Biochemist: The target is a DUF2199 domain-containing protein from Bacteroidota: MKYLCSICGKEHEEWPAIAWTSPTSYNELTDVEKNTCGELSEDYCIIRYPDQTDYFIRAVLIQDVTDNCQNLDYGVWVSLSEKSFEDYRQRHNTHEDREATYFGYLNTIPPEYDFINGIKTNVVVSNGINRPEVIPHQSDQDQIPFIQDYFNGITTQEALNRIKQFDSK

The starting nanobody, numbered sequentially along its chain, is: QVQLQESGGGLVQAGGSLRLSCAASGSIFEGNKVTWYRQAPGKQREWVATMDTDGSLSYASSVEGRFTLSRDNAKNTVYLQMNSLKPEDTAVYYCNLWVNLLEYWGQGTQVTVSS

Computed backbone of the complex, before any changes:
Amino acid sequence: MKYLCSICGKEHEEWPAIAWTSPTSYNELTDVEKNTCGELSEDYCIIRYPDQTDYFIRAVLIQDVTDNCQNLDYGVWVSLSEKSFEDYRQRHNTHEDREATYFGYLNTIPPEYDFINGIKTNVVVSNGINRPEVIPHQSDQDQIPFIQDYFNGITTQEALNRIKQFDSK
Amino acid sequence: QVQLQESGGGLVQAGGSLRLSCAASGSIFEGNKVTWYRQAPGKQREWVATMDTDGSLSYASSVEGRFTLSRDNAKNTVYLQMNSLKPEDTAVYYCNLWVNLLEYWGQGTQVTVSS
């Protein structure tokens, strides 16, 4: 369906988010490992290895689309330290101030980019918003194409091309 | 592009019923996962009910026995029948659809249950 945009006065199609239901690290586990050391819910993932535990939360990365009123949202997963993960989960269990900023590493790679382990991010939680927002660091990562696209933006045609990769029809 | 539109919300007295509809612009509900969520002011979005890819149904414990999911493929619509409504059911209700990695959301419909 197309809607008349109240900002620009033109008809636009709304498009979906491109979203992953689990972190890449979880998807790399075997079925046995998922059942024995993995814990996955809608918003949280914990992977308990023999000598360490990894913690992930679901978040949103907003890709700027320079020639459109609408951005392209990515539903992504970010790793957090144990301290940050527990702070995030505790704040979500209270009904009060949930605002916080955490440091995390991106654990979702859109297929148009090479695998990029260890992209540094700020993970921003705002009151009244269901998912934290992921904001990649730019410094010392500015040559990575994913970072360049995030800060420079992409075109509507590129956004549509990315969405079409997952269209089952 | 697929668009989802919820309807059927409104004001109802406790003990009453409403039927929410989620209509799509294409024939996309069969074989895809459809979920209803709800969100009350100042609270996190809460899972309500899911029709999974194989058509199996599941419900949150807070609504089981009172809410029923169904689908009309000819109308390309999924329904949430809500019976025995309580003030605690007051929320904006959202339809959510997954097609592969594409996640679609409706804009929501308000349900208000007066005591």
């Amino acid at each position: 369906m197309k809607y008349l945009c109240s900002i620009c006065g033109k008809e636009h199609e709304e498009w979906p988010a491109i979203a992953w239901t689990s972190p890449t690290s979880y998807n790399e586990l075997t079925d046995v490992e998922k059942n024995t050391c993995g814990e996955l819910s809608e918003d949280y993932c914990i992977i308990r290895y023999p000598d360490q535990t990894d913690y992930f939360i679901r978040a949103v990365l907003i890709q700027d689309v320079t020639d459109n009123c609408q951005n392209l949202d990515y539903g992504v997963w970010v790793s957090l330290s144990e301290k940050s993960f527990e702070d995030y989960r505790q704040r979500h269990n209270t009904h009060e101030d949930r605002e916080a900023t955490y440091f995390g590493y991106l654990n979702t790679i859109p297929p148009e980019y090479d695998f990029i382990n260890g992209i540094k991010t700020n993970v921003v939680v705002s009151n009244g918003i269901n998912r934290p927002e992921v904001i990649p660091h730019q410094s010392d990562q500015d040559q990575i194409p994913f970072i360049q696209d995030y800060f420079n933006g992409i075109t509507t045609q590129e956004a549509l091309n990315r969405i079409k990769q997952f269209d089952s029809k | 592009q697929v668009q989802l539109q919820e309807s059927g919300g409104g004001l109802v007295q406790a003990g009453g019923s409403l039927r929410l509809s989620c209509a799509a612009s294409g024939s996309i509900f069969e074989g895809n996962k459809v979920t209803w969520y709800r969100q009350a002011p100042g609270k996190q979005r809460e899972w309500v009910a899911t029709m999974d890819t194989d058509g199996s149904l599941s419900y949150a414990s807070s609504v089981e026995g009172r809410f029923t999911l169904s689908r009309d493929n000819a109308k390309n619509t999924v329904y949430l029948q809500m019976n025995s409504l309580k003030p605690e059911d007051t929320a904006v209700y959202y339809c959510n659809l997954w097609v592969n990695l594409l996640e679609y959301w409706g804009q929501g419909t308000q349900v208000t249950v007066s005591s």

Structural biologist: Every structure and binding outcome here is computationally predicted rather than measured.

Biochemist: Is the L101->V/L102->T mutant predicted to be a poorer binder than the starting design?

Structural biologist: Yes, far poorer, so the start remains our reference. In the binder's CDR3, L101 pairs its backbone with target A19 and rests against W20 and F166, while L102 lies against target P16, I163, F166 and D167. The mutant has no reliable placement. Shorter, beta-branched side chains may cover this largely hydrophobic surface poorly, though either swap could be responsible.

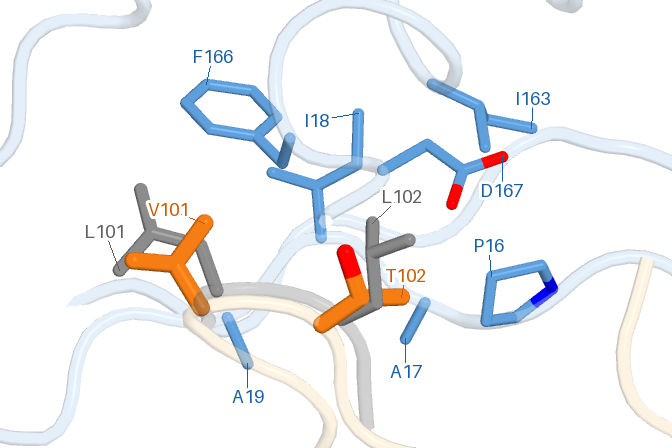
L101->V/L102->T laid onto the reference pose near target P16, A19, I163 and F166, with old side chains gray, new ones orange and target residues blue. These views use one predicted model apiece and draw its polar contacts as dashes; the discussion ignores those that don't recur across predictions.

Biochemist: Tell me if T50->P/L101->Y compromises predicted binding.

Structural biologist: It doesn't; it strengthens it, and this becomes the reference. Binder Y101 keeps the leucine's contacts, now with an aromatic ring against target W20 and F166. In CDR2, T50 had no consistent contact, whereas P50 grazes target E42. That glutamate also trades a hydrogen bond from binder Y37 for a salt bridge with K33 and packing from W47. The two swaps share the credit for now.

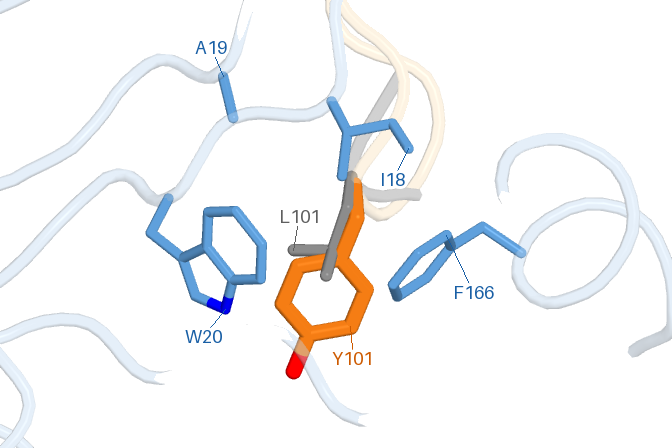
L101->Y beside target A19, W20 and F166.

Biochemist: Does Y101->A leave predicted binding intact?

Structural biologist: No, it impairs it severely, and no dependable pose remains. Alanine can still make backbone hydrogen bonds, but it lacks the ring that lay against target W20 and F166. I infer that this particular version of CDR3 relies on that packing.

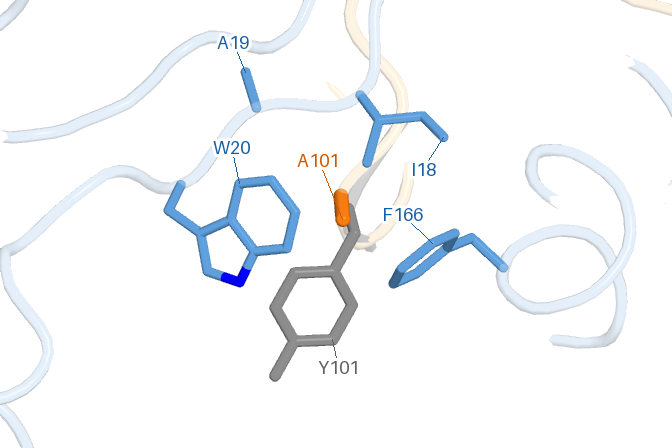
Y101->A beside target A19, W20 and F166.

Biochemist: Would N100->M/Y101->A strengthen the modelled grip?

Structural biologist: No, it weakens it greatly. Binder N100, in CDR3, hydrogen-bonds to the backbone of target F166 and leans on K169. Methionine has no amide to make that bond, and the complex becomes uncertain. The alanine is damaging enough alone here, so we learn little about methionine.

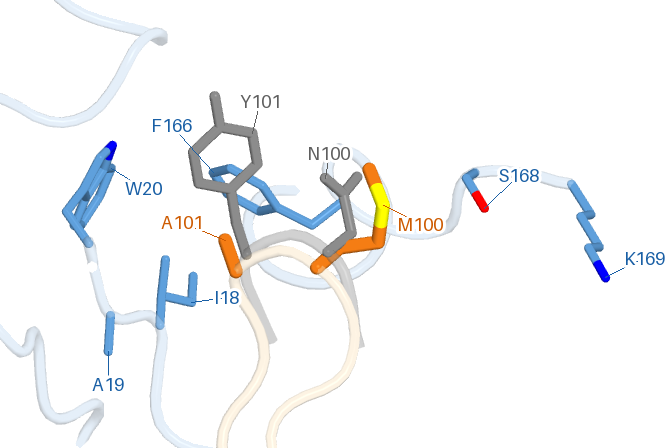
N100->M/Y101->A near target W20, F166 and K169.

Biochemist: Suppose we introduce P50->L/Y101->E. What happens to predicted binding?

Structural biologist: It decreases, with no trustworthy pose. The binder loses the proline near target E42 and the ring against W20 and F166. A carboxylate beside those aromatic residues would probably be costly to strip of water, but the leucine may contribute too.

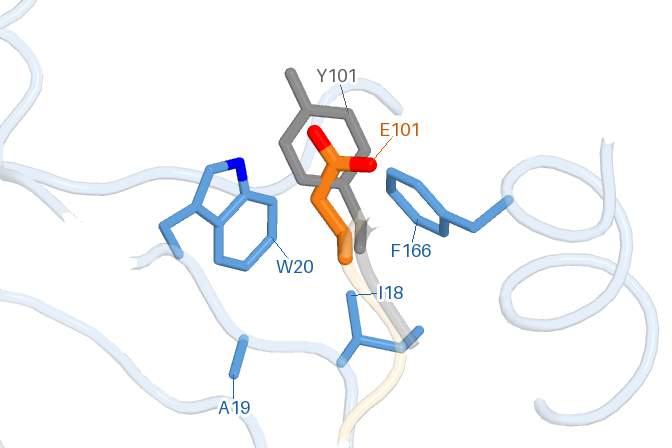
Y101->E beside target A19, W20 and F166.

Biochemist: Is E103->S expected to bind more poorly than the reference?

Structural biologist: Yes, much more poorly. Binder E103, also in CDR3, pairs its backbone with target A17, packs against A19 and forms a salt bridge with R58. Serine offers neither the charge nor the reach, which may be why the mutant finds no convincing position.

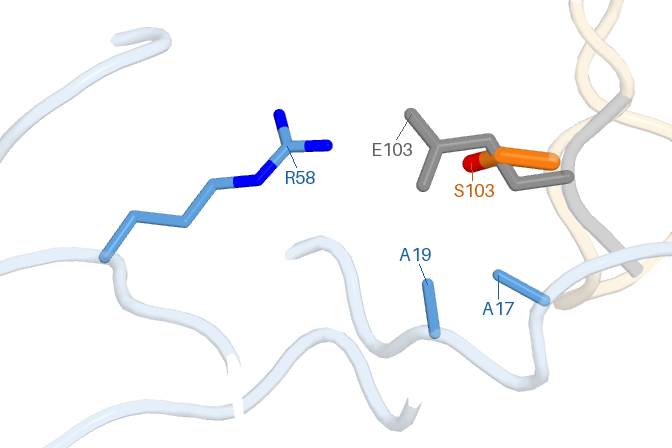
E103->S laid onto the reference pose near target A17, A19 and R58.

Biochemist: Does N100->L compromise binding in the model?

Structural biologist: Yes, badly, and the pose becomes unreliable. Leucine is close to asparagine in size but cannot hydrogen-bond through its side chain. With no other swap involved, this suggests that the spot beside target F166 and K169 prefers a small polar group to a hydrophobic one.

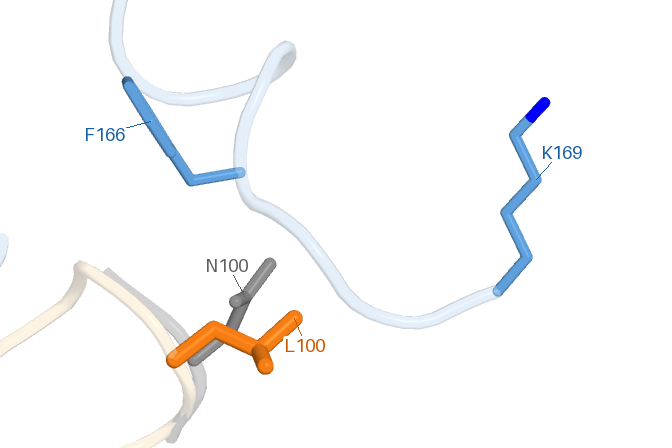
N100->L beside target F166 and K169.

Biochemist: Does predicted binding survive E103->K?

Structural biologist: No, it falls sharply, and the binder cannot be placed with confidence. Lysine puts a positive charge where glutamate paired with target R58, so repulsion is plausible. Since serine fares badly too, simply losing the glutamate may be enough.

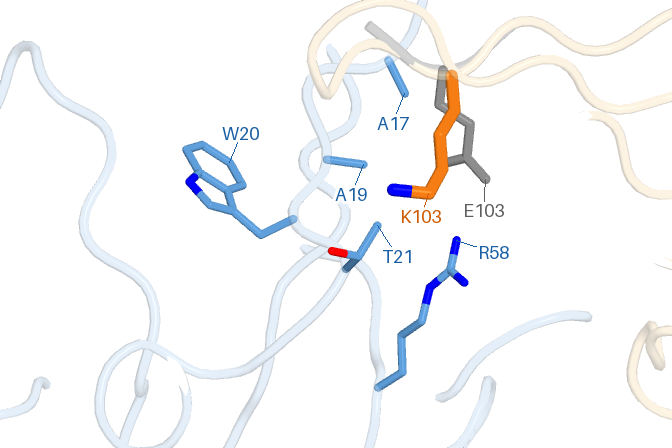
E103->K laid onto the reference pose near target A17, A19 and R58.

Biochemist: Would W98->I tighten the predicted grip?

Structural biologist: Yes, greatly, and it becomes the reference. In CDR3, the tryptophan packed against target A19, W20, T21 and R58, whereas isoleucine only brushes A19, T21 and R58. Meanwhile, binder K33 comes to rest on target T21, and P50 sits more firmly on E42. Perhaps the bulky ring kept its neighbors from settling in. More contact at one position need not make a better interface.

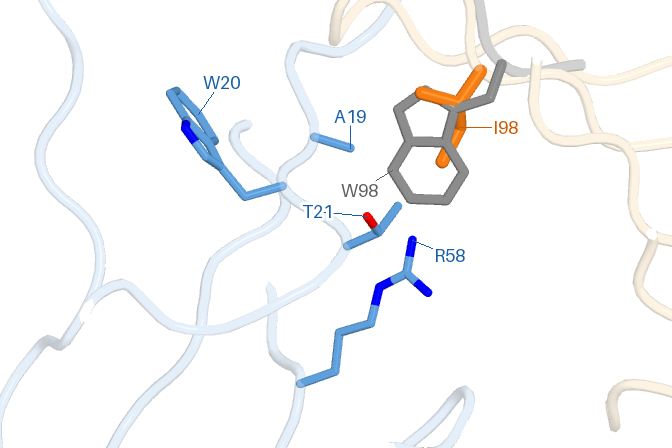
W98->I beside target A19, W20, T21 and R58.

Biochemist: What happens to predicted binding with V99->N/L102->Y?

Structural biologist: It decreases steeply, leaving no credible pose. Binder V99 has no lasting target contact, while L102 nestles against target P16, I163 and F166. Tyrosine may be too large for that patch, although asparagine could also disturb the shape of CDR3.

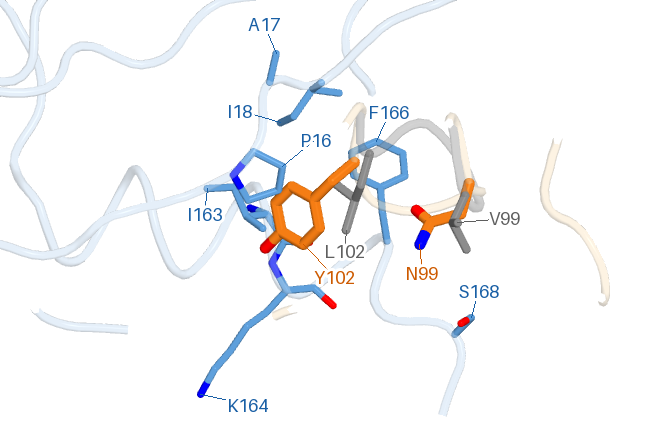
V99->N/L102->Y laid onto the reference pose near target P16, I163 and F166.

Biochemist: Is the P50->T mutant a poorer binder in the predictions?

Structural biologist: Yes, so proline stays. Restoring threonine replaces packing against target E42 with a hydrogen bond, and binder E103 gains a salt bridge with target R131. However, binder K33 leaves target T21 and approaches the like-charged R58. Proline may help by keeping that lysine well positioned, which would outweigh the new polar contacts.

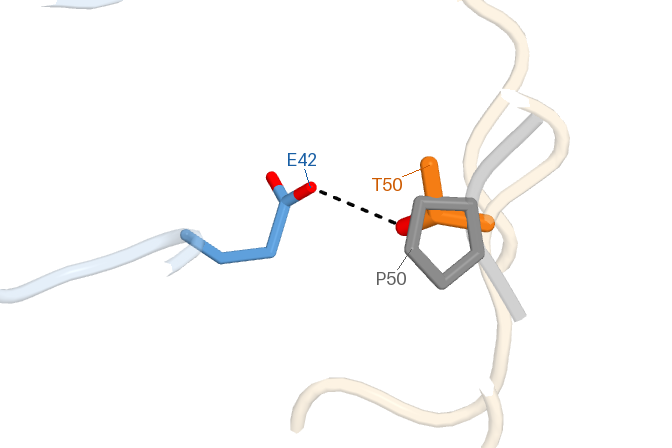
P50->T beside target E42.

Biochemist: Tell me if I98->N/N100->E compromises modelled binding.

Structural biologist: Yes, binding is predicted to weaken. Binder N98 brushes the same residues as isoleucine, but E100 gives up the hydrogen bond and packing with target F166 and only skims A19. Binder K33 also loses its packing on target T21, and E103 its packing on A17. New links from binder Q39 to target G128 and from E103 to R131 apparently do not compensate. I can't divide the blame between the swaps.

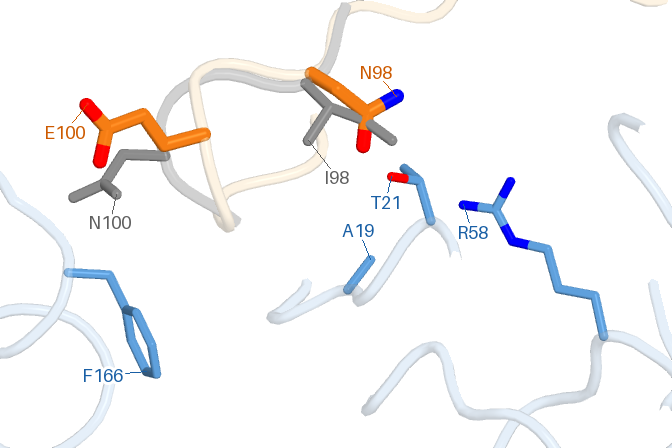
I98->N/N100->E near target A19, T21, R58 and F166.

Biochemist: Does V99->Q/Y101->A leave predicted binding intact?

Structural biologist: Yes, and it improves it, giving a new reference. Binder A101 keeps the backbone pairing with target A19 and the packing on F166, but no longer reaches W20. Q99, like the valine, makes no sustained contact. Binder F29 gains packing on target K169, and framework Q44 on G128 and I129, while R45 leaves target N130 and N100 loses its hydrogen bond to F166.

The same alanine was very harmful earlier, but now I98 and Q99 are present, and either may let CDR3 sit differently. A swap's effect can depend on its neighbors.

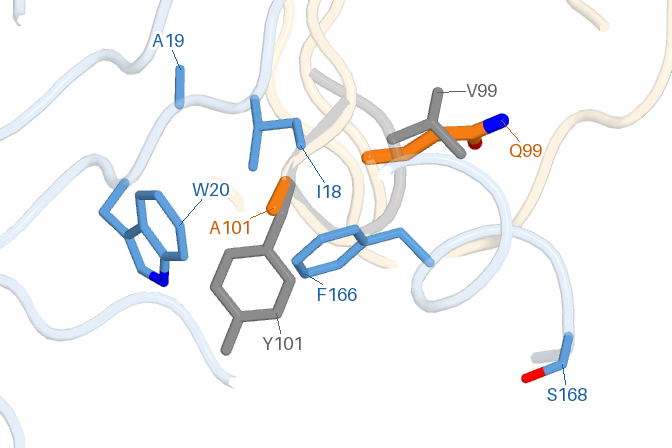
V99->Q/Y101->A near target A19, W20 and F166.

Biochemist: Would A101->W/Y104->N strengthen the computed grip?

Structural biologist: No, it weakens it drastically, and no pose is well supported. Tryptophan may crowd the space by target A19 and F166, while asparagine removes the CDR3 ring that rests on target P16. Either could account for the loss.

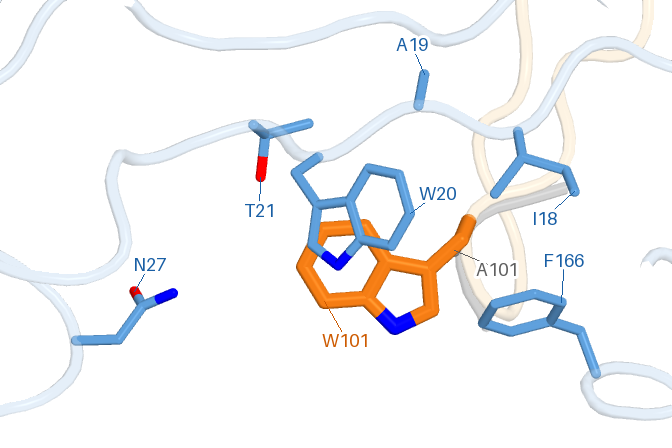
A101->W laid onto the reference pose near target A19, W20 and F166.

Biochemist: Suppose we introduce I98->S/L102->I. What is expected of binding?

Structural biologist: It drops a long way, and the placement becomes doubtful. Binder I98 now packs on target T21, and serine offers much less nonpolar surface. At 102, isoleucine retains leucine's hydrophobicity but branches nearer the backbone, which may fit target P16, I163 and F166 less well. Neither effect is isolated.

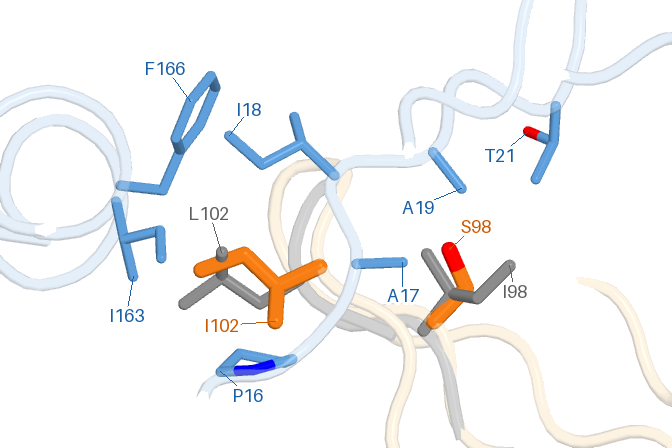
I98->S/L102->I laid onto the reference pose near target P16, T21, I163 and F166.

Biochemist: Is F29->E/N100->W predicted to bind more poorly than the reference?

Structural biologist: Yes, far more poorly. In CDR1, F29 lay against target K169, but glutamate forms no salt bridge there and merely grazes S168. Binder N100 lightly touched target F166 and K169; tryptophan, for all its size, only skims F166 and S168. Binder Q44 also comes off target N130. Lost packing may matter, but these modest changes don't fully explain so large a drop.

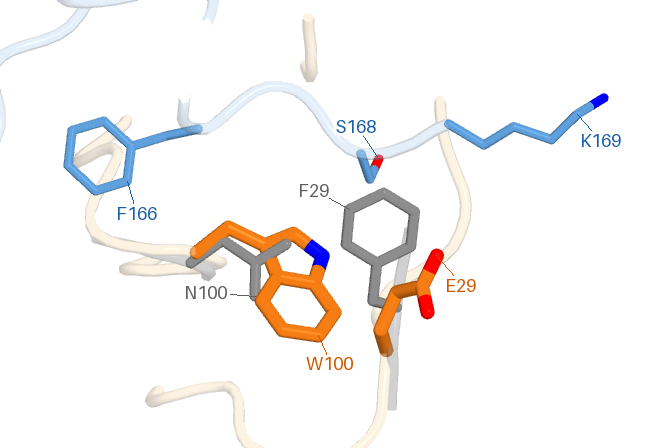
F29->E/N100->W near target F166, S168 and K169.

Biochemist: Does K33->L/A101->L compromise predicted binding?

Structural biologist: Yes, heavily. In CDR1, K33 packed on target T21 and formed a salt bridge with E42, and leucine does neither. Binder W47 also loses its hydrogen bond to target D43, and P50 its packing on E42. L101 keeps the alanine's contacts and reaches target W20, and binder Y37, R45 and N100 regain earlier contacts, yet that is not enough. I suspect the missing lysine, though the swaps come together.

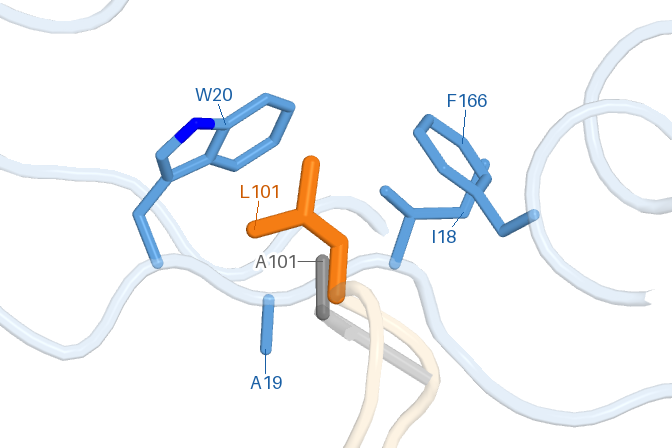
A101->L beside target A19, W20 and F166.

Biochemist: Does K33->R/T35->N leave binding intact in the predictions?

Structural biologist: No, it impairs it greatly. Arginine keeps the positive charge but holds no stable contact with the target. Nearby, binder N35 grazes target E42 just as threonine did. Binder Y37 hydrogen-bonds to E42 again, while F29 leaves target K169 and Q44 leaves I129 and N130. Charge alone seems insufficient at 33, although the asparagine may be what displaces the arginine.

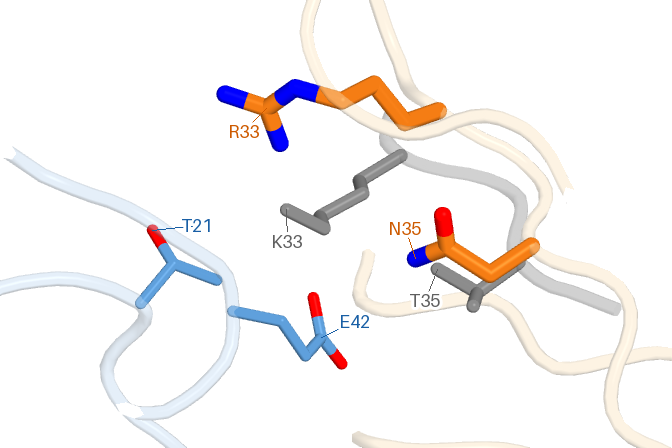
K33->R/T35->N near target T21 and E42.

Biochemist: Which design comes out best overall?

Structural biologist: The one carrying T50->P/W98->I/V99->Q/L101->A relative to the start. It is predicted to bind far better, with a confidently modelled interface: QVQLQESGGGLVQAGGSLRLSCAASGSIFEGNKVTWYRQAPGKQREWVAPMDTDGSLSYASSVEGRFTLSRDNAKNTVYLQMNSLKPEDTAVYYCNLIQNALEYWGQGTQVTVSS

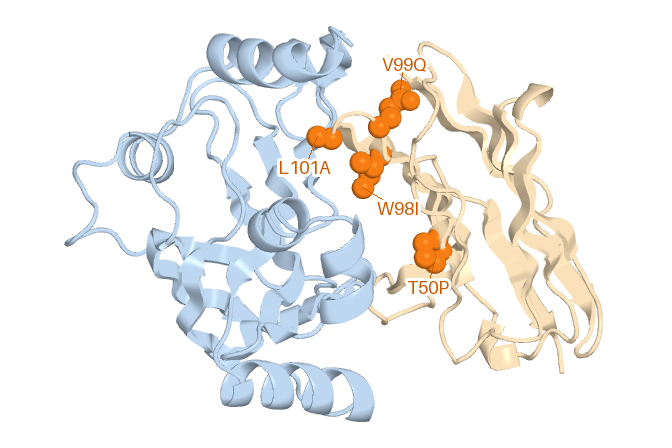
The whole final complex, with the target pale blue, the binder pale orange and side chains that differ from the start as orange spheres.

Biochemist: What does this target want from a binder?

Structural biologist: The predictions favor a CDR3 that pairs its backbone with the target's strand, binder 101 to A19 and 103 to A17. Around that, they favor leucine at 102 against target P16, I163 and F166, with Y104 also on P16, though those two were only changed alongside other positions. Glutamate is preferred at 103, even though its salt bridge with target R58 is not evident in the final model. Position 98 does better with a compact hydrophobic isoleucine against target T21 than with tryptophan. At 101, the preferred size depends on context, and alanine suits the loop containing I98 and Q99.

Outside CDR3, they favor binder K33 reaching target E42, with P50 and W47 packed against that glutamate. Binder F29 rests on target K169, and the framework adds Q44 along target G128 to N130 and Y37 against R131.

They disfavor serine or lysine at binder 103, threonine at 50 and leucine in place of N100. More tentatively, they advise against replacing K33 or L102, putting polar residues at 98, or adding bulk or charge at 100.